Designing a nanobody against a DUF2960 domain-containing protein

An arginine projects from a helix of the target, a DUF2960 domain-containing protein, and meets the starting nanobody through hydrogen bonds, packing and a salt bridge. All structures and outcomes here come from computation rather than measurement.

Target sequence: MTHKVRYKFNGVAKEISFSYSRYRNMHEAVADAEGLDLTHFLQTEQRVATISKGKATVRNFRDAEFVKMGFTELYFLKNGQE

Starting nanobody: QVQLQESGGGLVQAGGSLRLSCKASGILLSRTIVTWYRQAPGKERELVALIPTDGTTETVDSVKGRFTISRDNVQNTVYLEMNNLKPEDTAVYYCNADNVARGLSYWGQGTQVTVSS

Numbering runs sequentially along each chain, without an antibody scheme. The arginine, target R47, pairs with binder D98 and hydrogen-bonds to binder T35, Y37 and N96. Nearby, target V48, I51 and F61 offer nonpolar surface. Each variant changes the template, meaning the best binder so far, and is compared with it.

1. Would you expect T to Y at position 59 and G to A at position 103 to destabilise the complex? T59 in CDR2 grazes target I51, and G103 in CDR3 grazes target H40. No, the complex is predicted to be stabilised, and both changes enter the template. Y59 stays peripheral, while A103 rests against H40. The added methyl may help, though the changes are not tested separately.

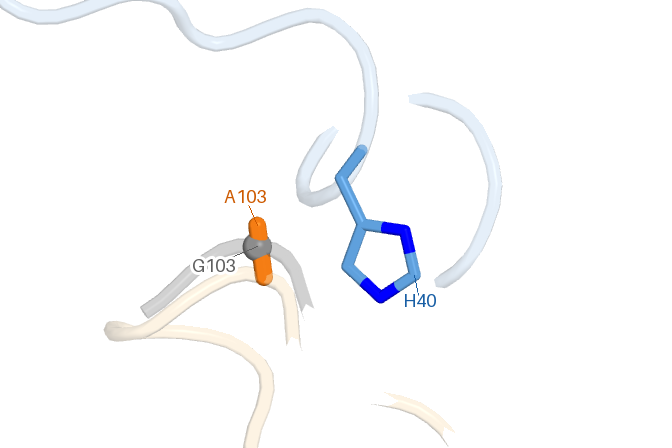
G to A at position 103, with the old residue gray, the new one orange and target H40 blue. These views use one predicted model apiece and draw its polar contacts as dashes; only those that persist from model to model count as bonds in the text.

2. What is your verdict on Y to L at position 59 with A to N at position 103: tighter, looser or the same? Y59 skims target I51, and A103 lies against target H40. Predicted binding is about the same, so the template stays. L59 still skims I51, and N103 only brushes target D37 and H40. Hydrogen bonds gained at target R47 may offset those lost at target T44 and E65.

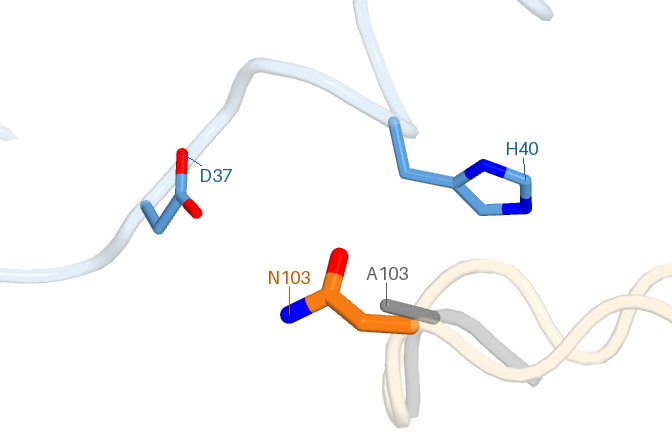
A to N at position 103, beside target D37 and H40.

3. Do R to Q at position 31 and D to H at position 98 sacrifice binding strength? R31 in CDR1 hardly reaches target K68, while D98 in CDR3 bridges to target R47 and hydrogen-bonds to target H40 and T44. Yes, predicted strength falls sharply, and the binder cannot be placed reliably. Losing the negative charge beside R47 is a plausible cause, though Q31 may contribute.

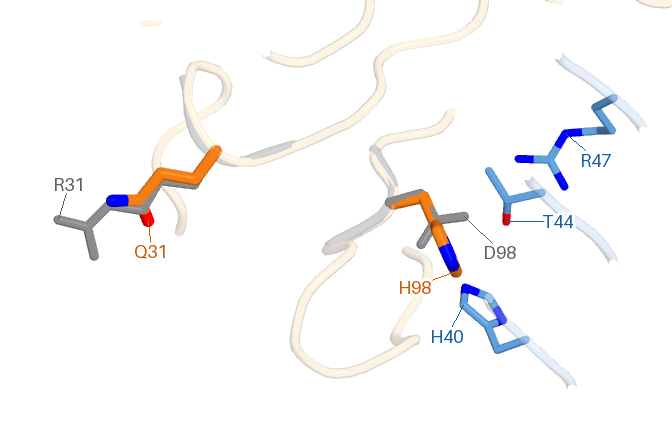
D to H at position 98 and R to Q at position 31, overlaid on the template's pose with target H40, T44 and R47.

4. Do T to A at position 56 and D to S at position 98 make a weaker binder? T56 in CDR2 leans on target T57, and D98 links target H40, T44 and R47. Yes, it is predicted to be far weaker, with no dependable binding geometry. Serine can hydrogen-bond, but is probably a poor substitute for a longer, charged side chain. The share owed to A56 is unknown.

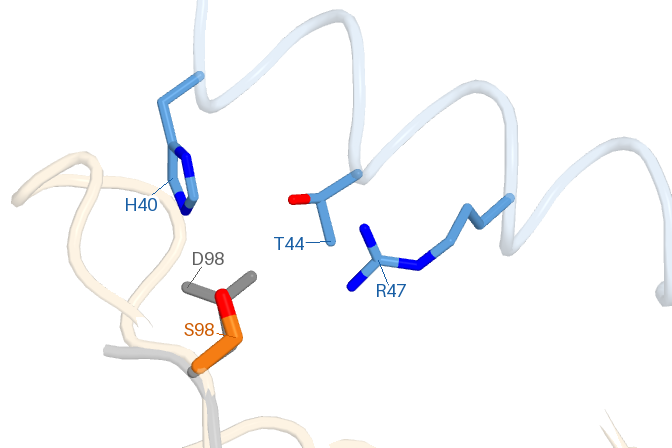
D to S at position 98, overlaid on the template's pose with target H40, T44 and R47.

5. Would you expect P to V at position 52 and E to M at position 58, both in CDR2, to destabilise the complex? P52 grazes target F61, while E58 lies along target I51, S52 and T57, hydrogen-bonding to the last two. Yes, predicted stability drops. M58 keeps that packing and adds target V48 but loses the hydrogen bonds, and V52 makes no lasting contact. Binder I33 and L50 also lose some packing, so either change could be responsible.

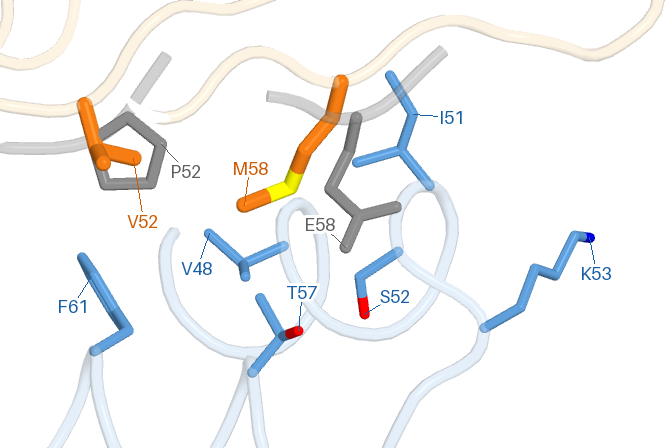
E to M at position 58 and P to V at position 52, with target V48, I51, S52, T57 and F61.

6. Is binding tighter, looser or the same after E to D at position 58? E58 spans target I51, S52 and T57. It is predicted to be much looser. D58 still meets I51 and S52 but loses T57 and the hydrogen bonds, and binder V60 leaves I51. Since the charge is unchanged, the shorter reach is the likely problem.

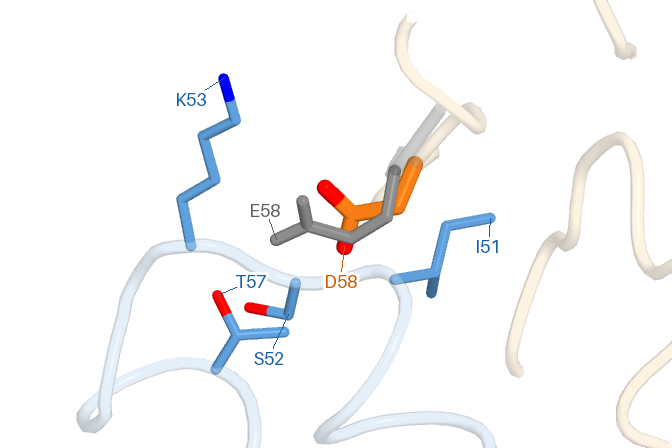
E to D at position 58, with target I51, S52, K53 and T57.

7. Do I to H at position 33 and Y to N at position 59 sacrifice strength? I33 in CDR1 sits against target T44 and F61, and Y59 brushes target I51. Yes, much of the predicted strength is lost. H33 keeps only F61, while N59 remains marginal. A polar ring may suit this largely nonpolar spot poorly, although its effect is not isolated.

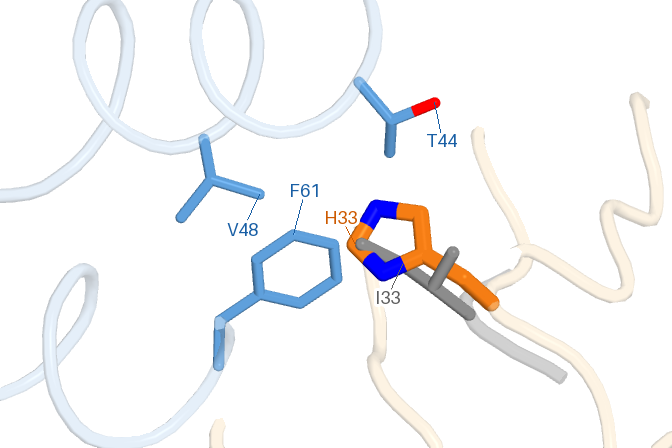
I to H at position 33, with target T44, V48 and F61.

8. Does D to I at position 54 weaken the binder? D54 in CDR2 makes only glancing contact with target N60. Yes, modelled binding is weaker. I54 just reaches target A64, binder I33 leaves target T44, and binder A101 loses its backbone hydrogen bond to target E65. The cost may therefore be indirect, through a shift in how the loops sit.

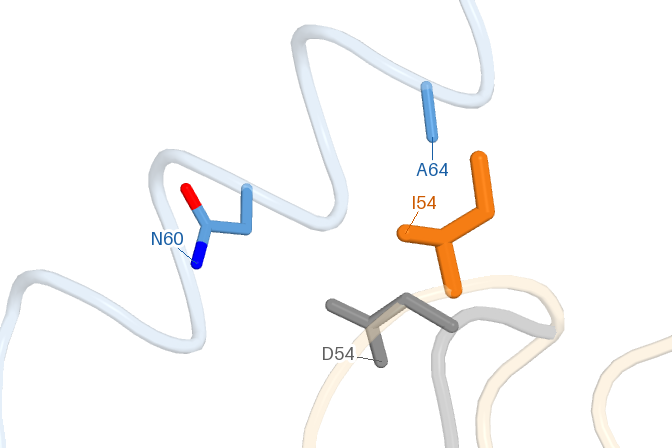
D to I at position 54, with target N60 and A64.

9. Would you expect P to L at position 52 to destabilise the complex? P52 only skims target F61. No, the complex is predicted to be stabilised, and L52 joins the template. It lightly touches target V48, T57 and F61. Binder L50 regains target R47, and binder E58 bonds to the backbone of target K53, though some packing on target T44 and K68 is lost. Leucine may reach nonpolar surface that proline and the shorter valine cannot.

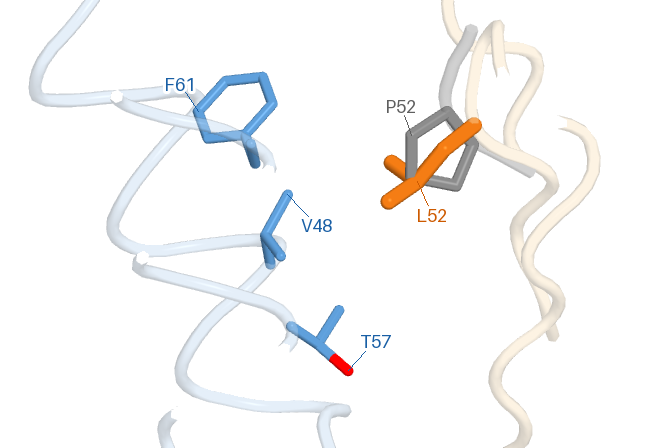
P to L at position 52, with target V48, T57 and F61.

10. What is your verdict on L to E at position 50 with D to K at position 98? L50 in CDR2 covers target R47, V48 and I51, and D98 pairs with R47. Predicted binding is far looser, and no trustworthy pose emerges. Lysine would presumably repel the arginine, while glutamate would put a charge against nonpolar surface. Either could suffice.

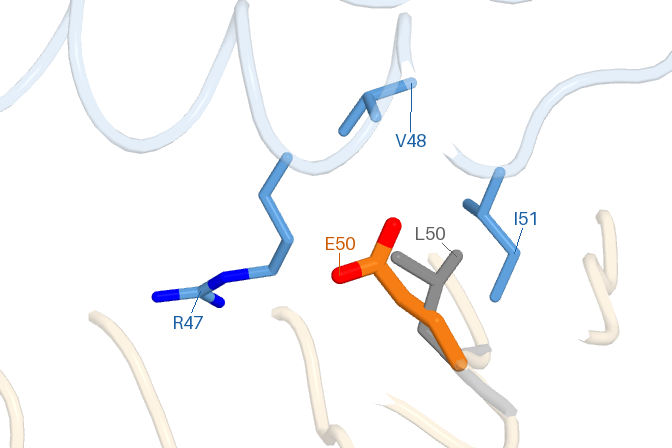
L to E at position 50, overlaid on the template's pose with target R47, V48 and I51.

11. Do L to F at position 50 and D to V at position 98 sacrifice strength? L50 meets target R47, V48 and I51, while D98 bonds to target H40, T44 and R47. Yes, the predicted loss is large, and the binder's placement is uncertain. Valine cannot make aspartate's polar bonds, which may explain the result and leaves the fit of F50 unresolved.

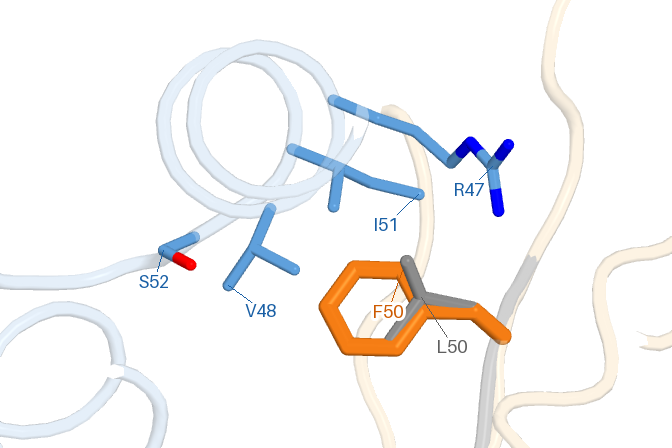
L to F at position 50, overlaid on the template's pose with target R47, V48, I51 and S52.

12. Do Y to F at position 59 and S to Q at position 105 make a weaker binder? Y59 grazes target I51, and S105 in CDR3 grazes target H40. No, predicted binding is essentially unchanged, and the template stands. F59 remains peripheral, while Q105 settles against H40 with no evident net benefit.

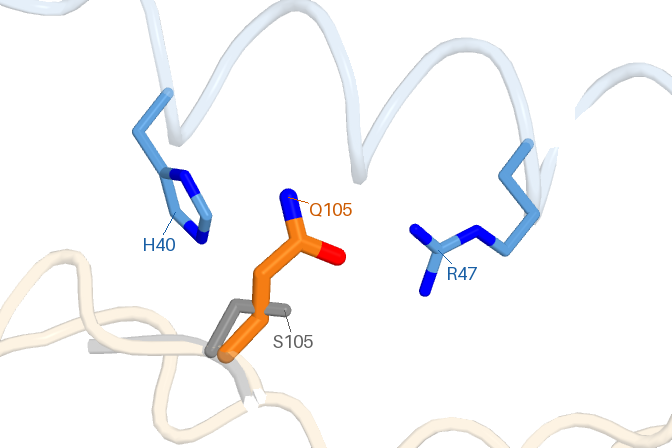
S to Q at position 105, with target H40 and R47.

13. Would you expect Y to F at position 59 and A to S at position 101 to destabilise the complex? Y59 skims target I51, while A101 in CDR3 contacts target K68 and makes a backbone hydrogen bond with target E65. No, predicted stability stays about level, and neither change is kept. F59 still skims I51, and S101 only brushes E65 and K68. Closer packing of binder L52 against target F61 may compensate.

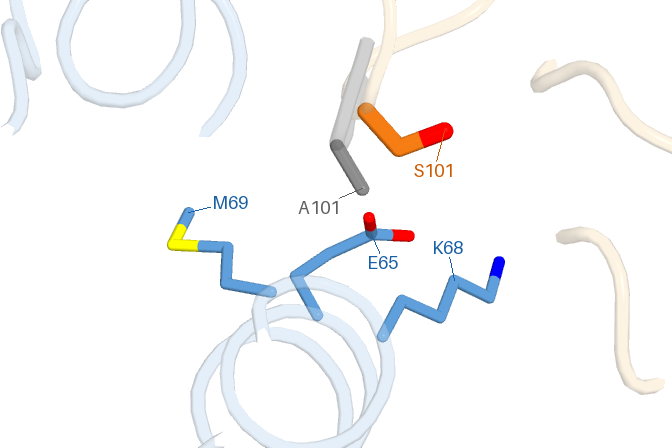
A to S at position 101, with target E65, K68 and M69.

14. Is binding tighter, looser or the same with Y to L at position 59 alone? Y59 scarcely meets target I51. It is predicted to be about the same, so Y59 stays. L59 makes equally faint contact, suggesting that the aromatic ring is dispensable.

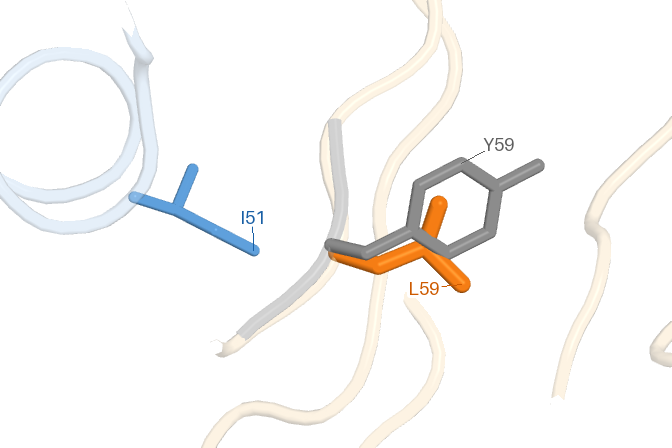
Y to L at position 59, beside target I51.

15. Does I to F at position 33 sacrifice strength? In this template, I33 rests on target F61. Yes, predicted strength declines. F33 reaches target T44, V48 and F61, but binder L50 loses target R47, and binder E58 loses its bond to the backbone of target K53. The bulky ring may gain its contacts by displacing its neighbours.

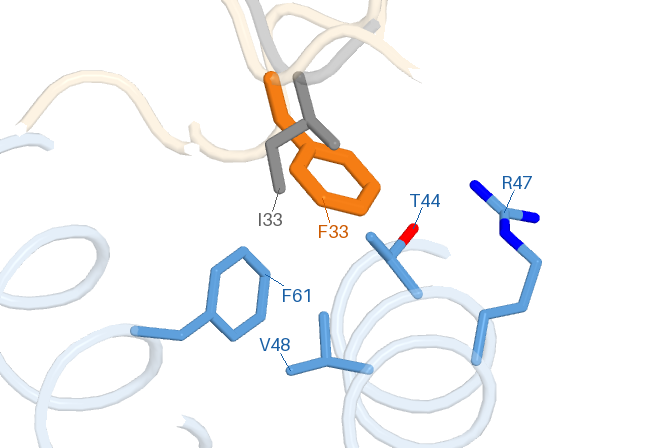
I to F at position 33, with target T44, R47, V48 and F61.

16. Do Y to T at position 59 and N to S at position 96 weaken the binder? Y59 brushes target I51, and N96 in CDR3 now only grazes target R47. No, computed binding is about unchanged, and the template is retained. T59 still brushes I51, S96 has no persistent contact, and binder E58 and D98 each lose a hydrogen bond. Both changed positions appear tolerant.

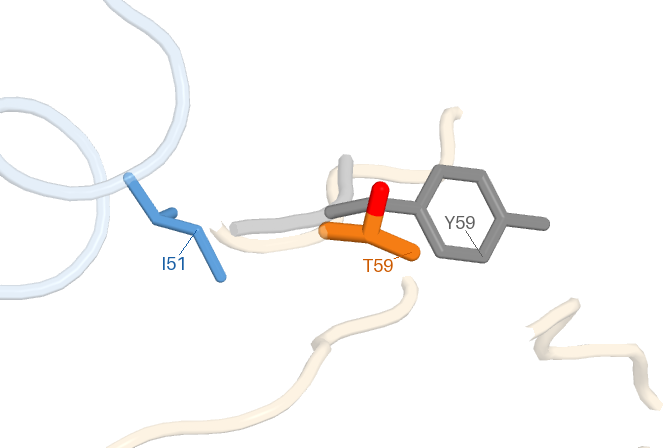
Y to T at position 59, beside target I51.

17. Would you expect I to V at position 33 and E to K at position 58 to destabilise the complex? I33 meets target F61, while E58 lies against target I51 and S52 and hydrogen-bonds to target T57 and the K53 backbone. No, the complex is predicted to be stabilised, and both changes are kept. V33 lightly touches target R47 and F61, and K58 lies along I51, S52 and T57 without those hydrogen bonds. Lysine may preserve the needed reach while valine eases crowding, but neither can be credited alone.

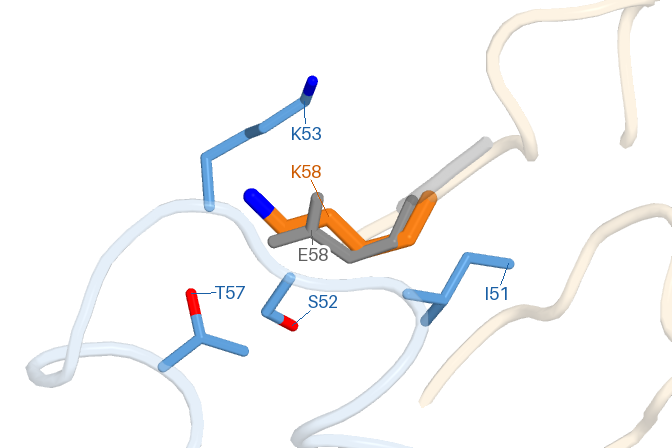
E to K at position 58, with target I51, S52, K53 and T57.

Variant 17 is the best overall, with a confidently modelled interface and far better predicted binding than the start. It carries V33, L52, K58, Y59 and A103.

Final sequence: QVQLQESGGGLVQAGGSLRLSCKASGILLSRTVVTWYRQAPGKERELVALILTDGTTKYVDSVKGRFTISRDNVQNTVYLEMNNLKPEDTAVYYCNADNVARALSYWGQGTQVTVSS

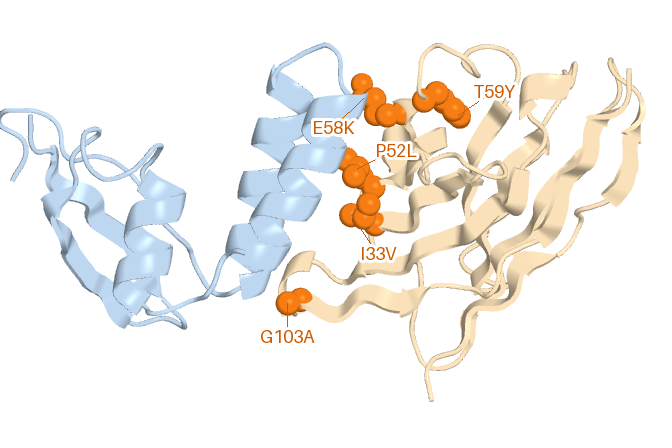
The final complex, with the target pale blue, the binder pale orange and the side chains that differ from the start as orange spheres.

The predictions favor a binder that surrounds target R47. Binder D98 supplies the salt bridge and also bonds to target H40 and T44, while binder T35 and Y37 hydrogen-bond to the arginine. Every variant lacking D98 fares far worse, although each carries a second change.

Around this polar centre, the favored side chains are aliphatic. Binder L47, L50 and V60 cover target I51, and binder L52 and V100 meet target F61. Small binder residues A101 and A103 fit against target K68 and H40, and binder D61 pairs with target K53. Of these, only L52 is shown to help by a single change.

Binder position 58 appears to suit a long side chain with a polar tip, position 33 a modest aliphatic one, and position 59 many kinds. The predictions argue against removing the acid at 58 in favor of a shorter one, replacing D98, putting a ring at 33, or exchanging D54 for isoleucine.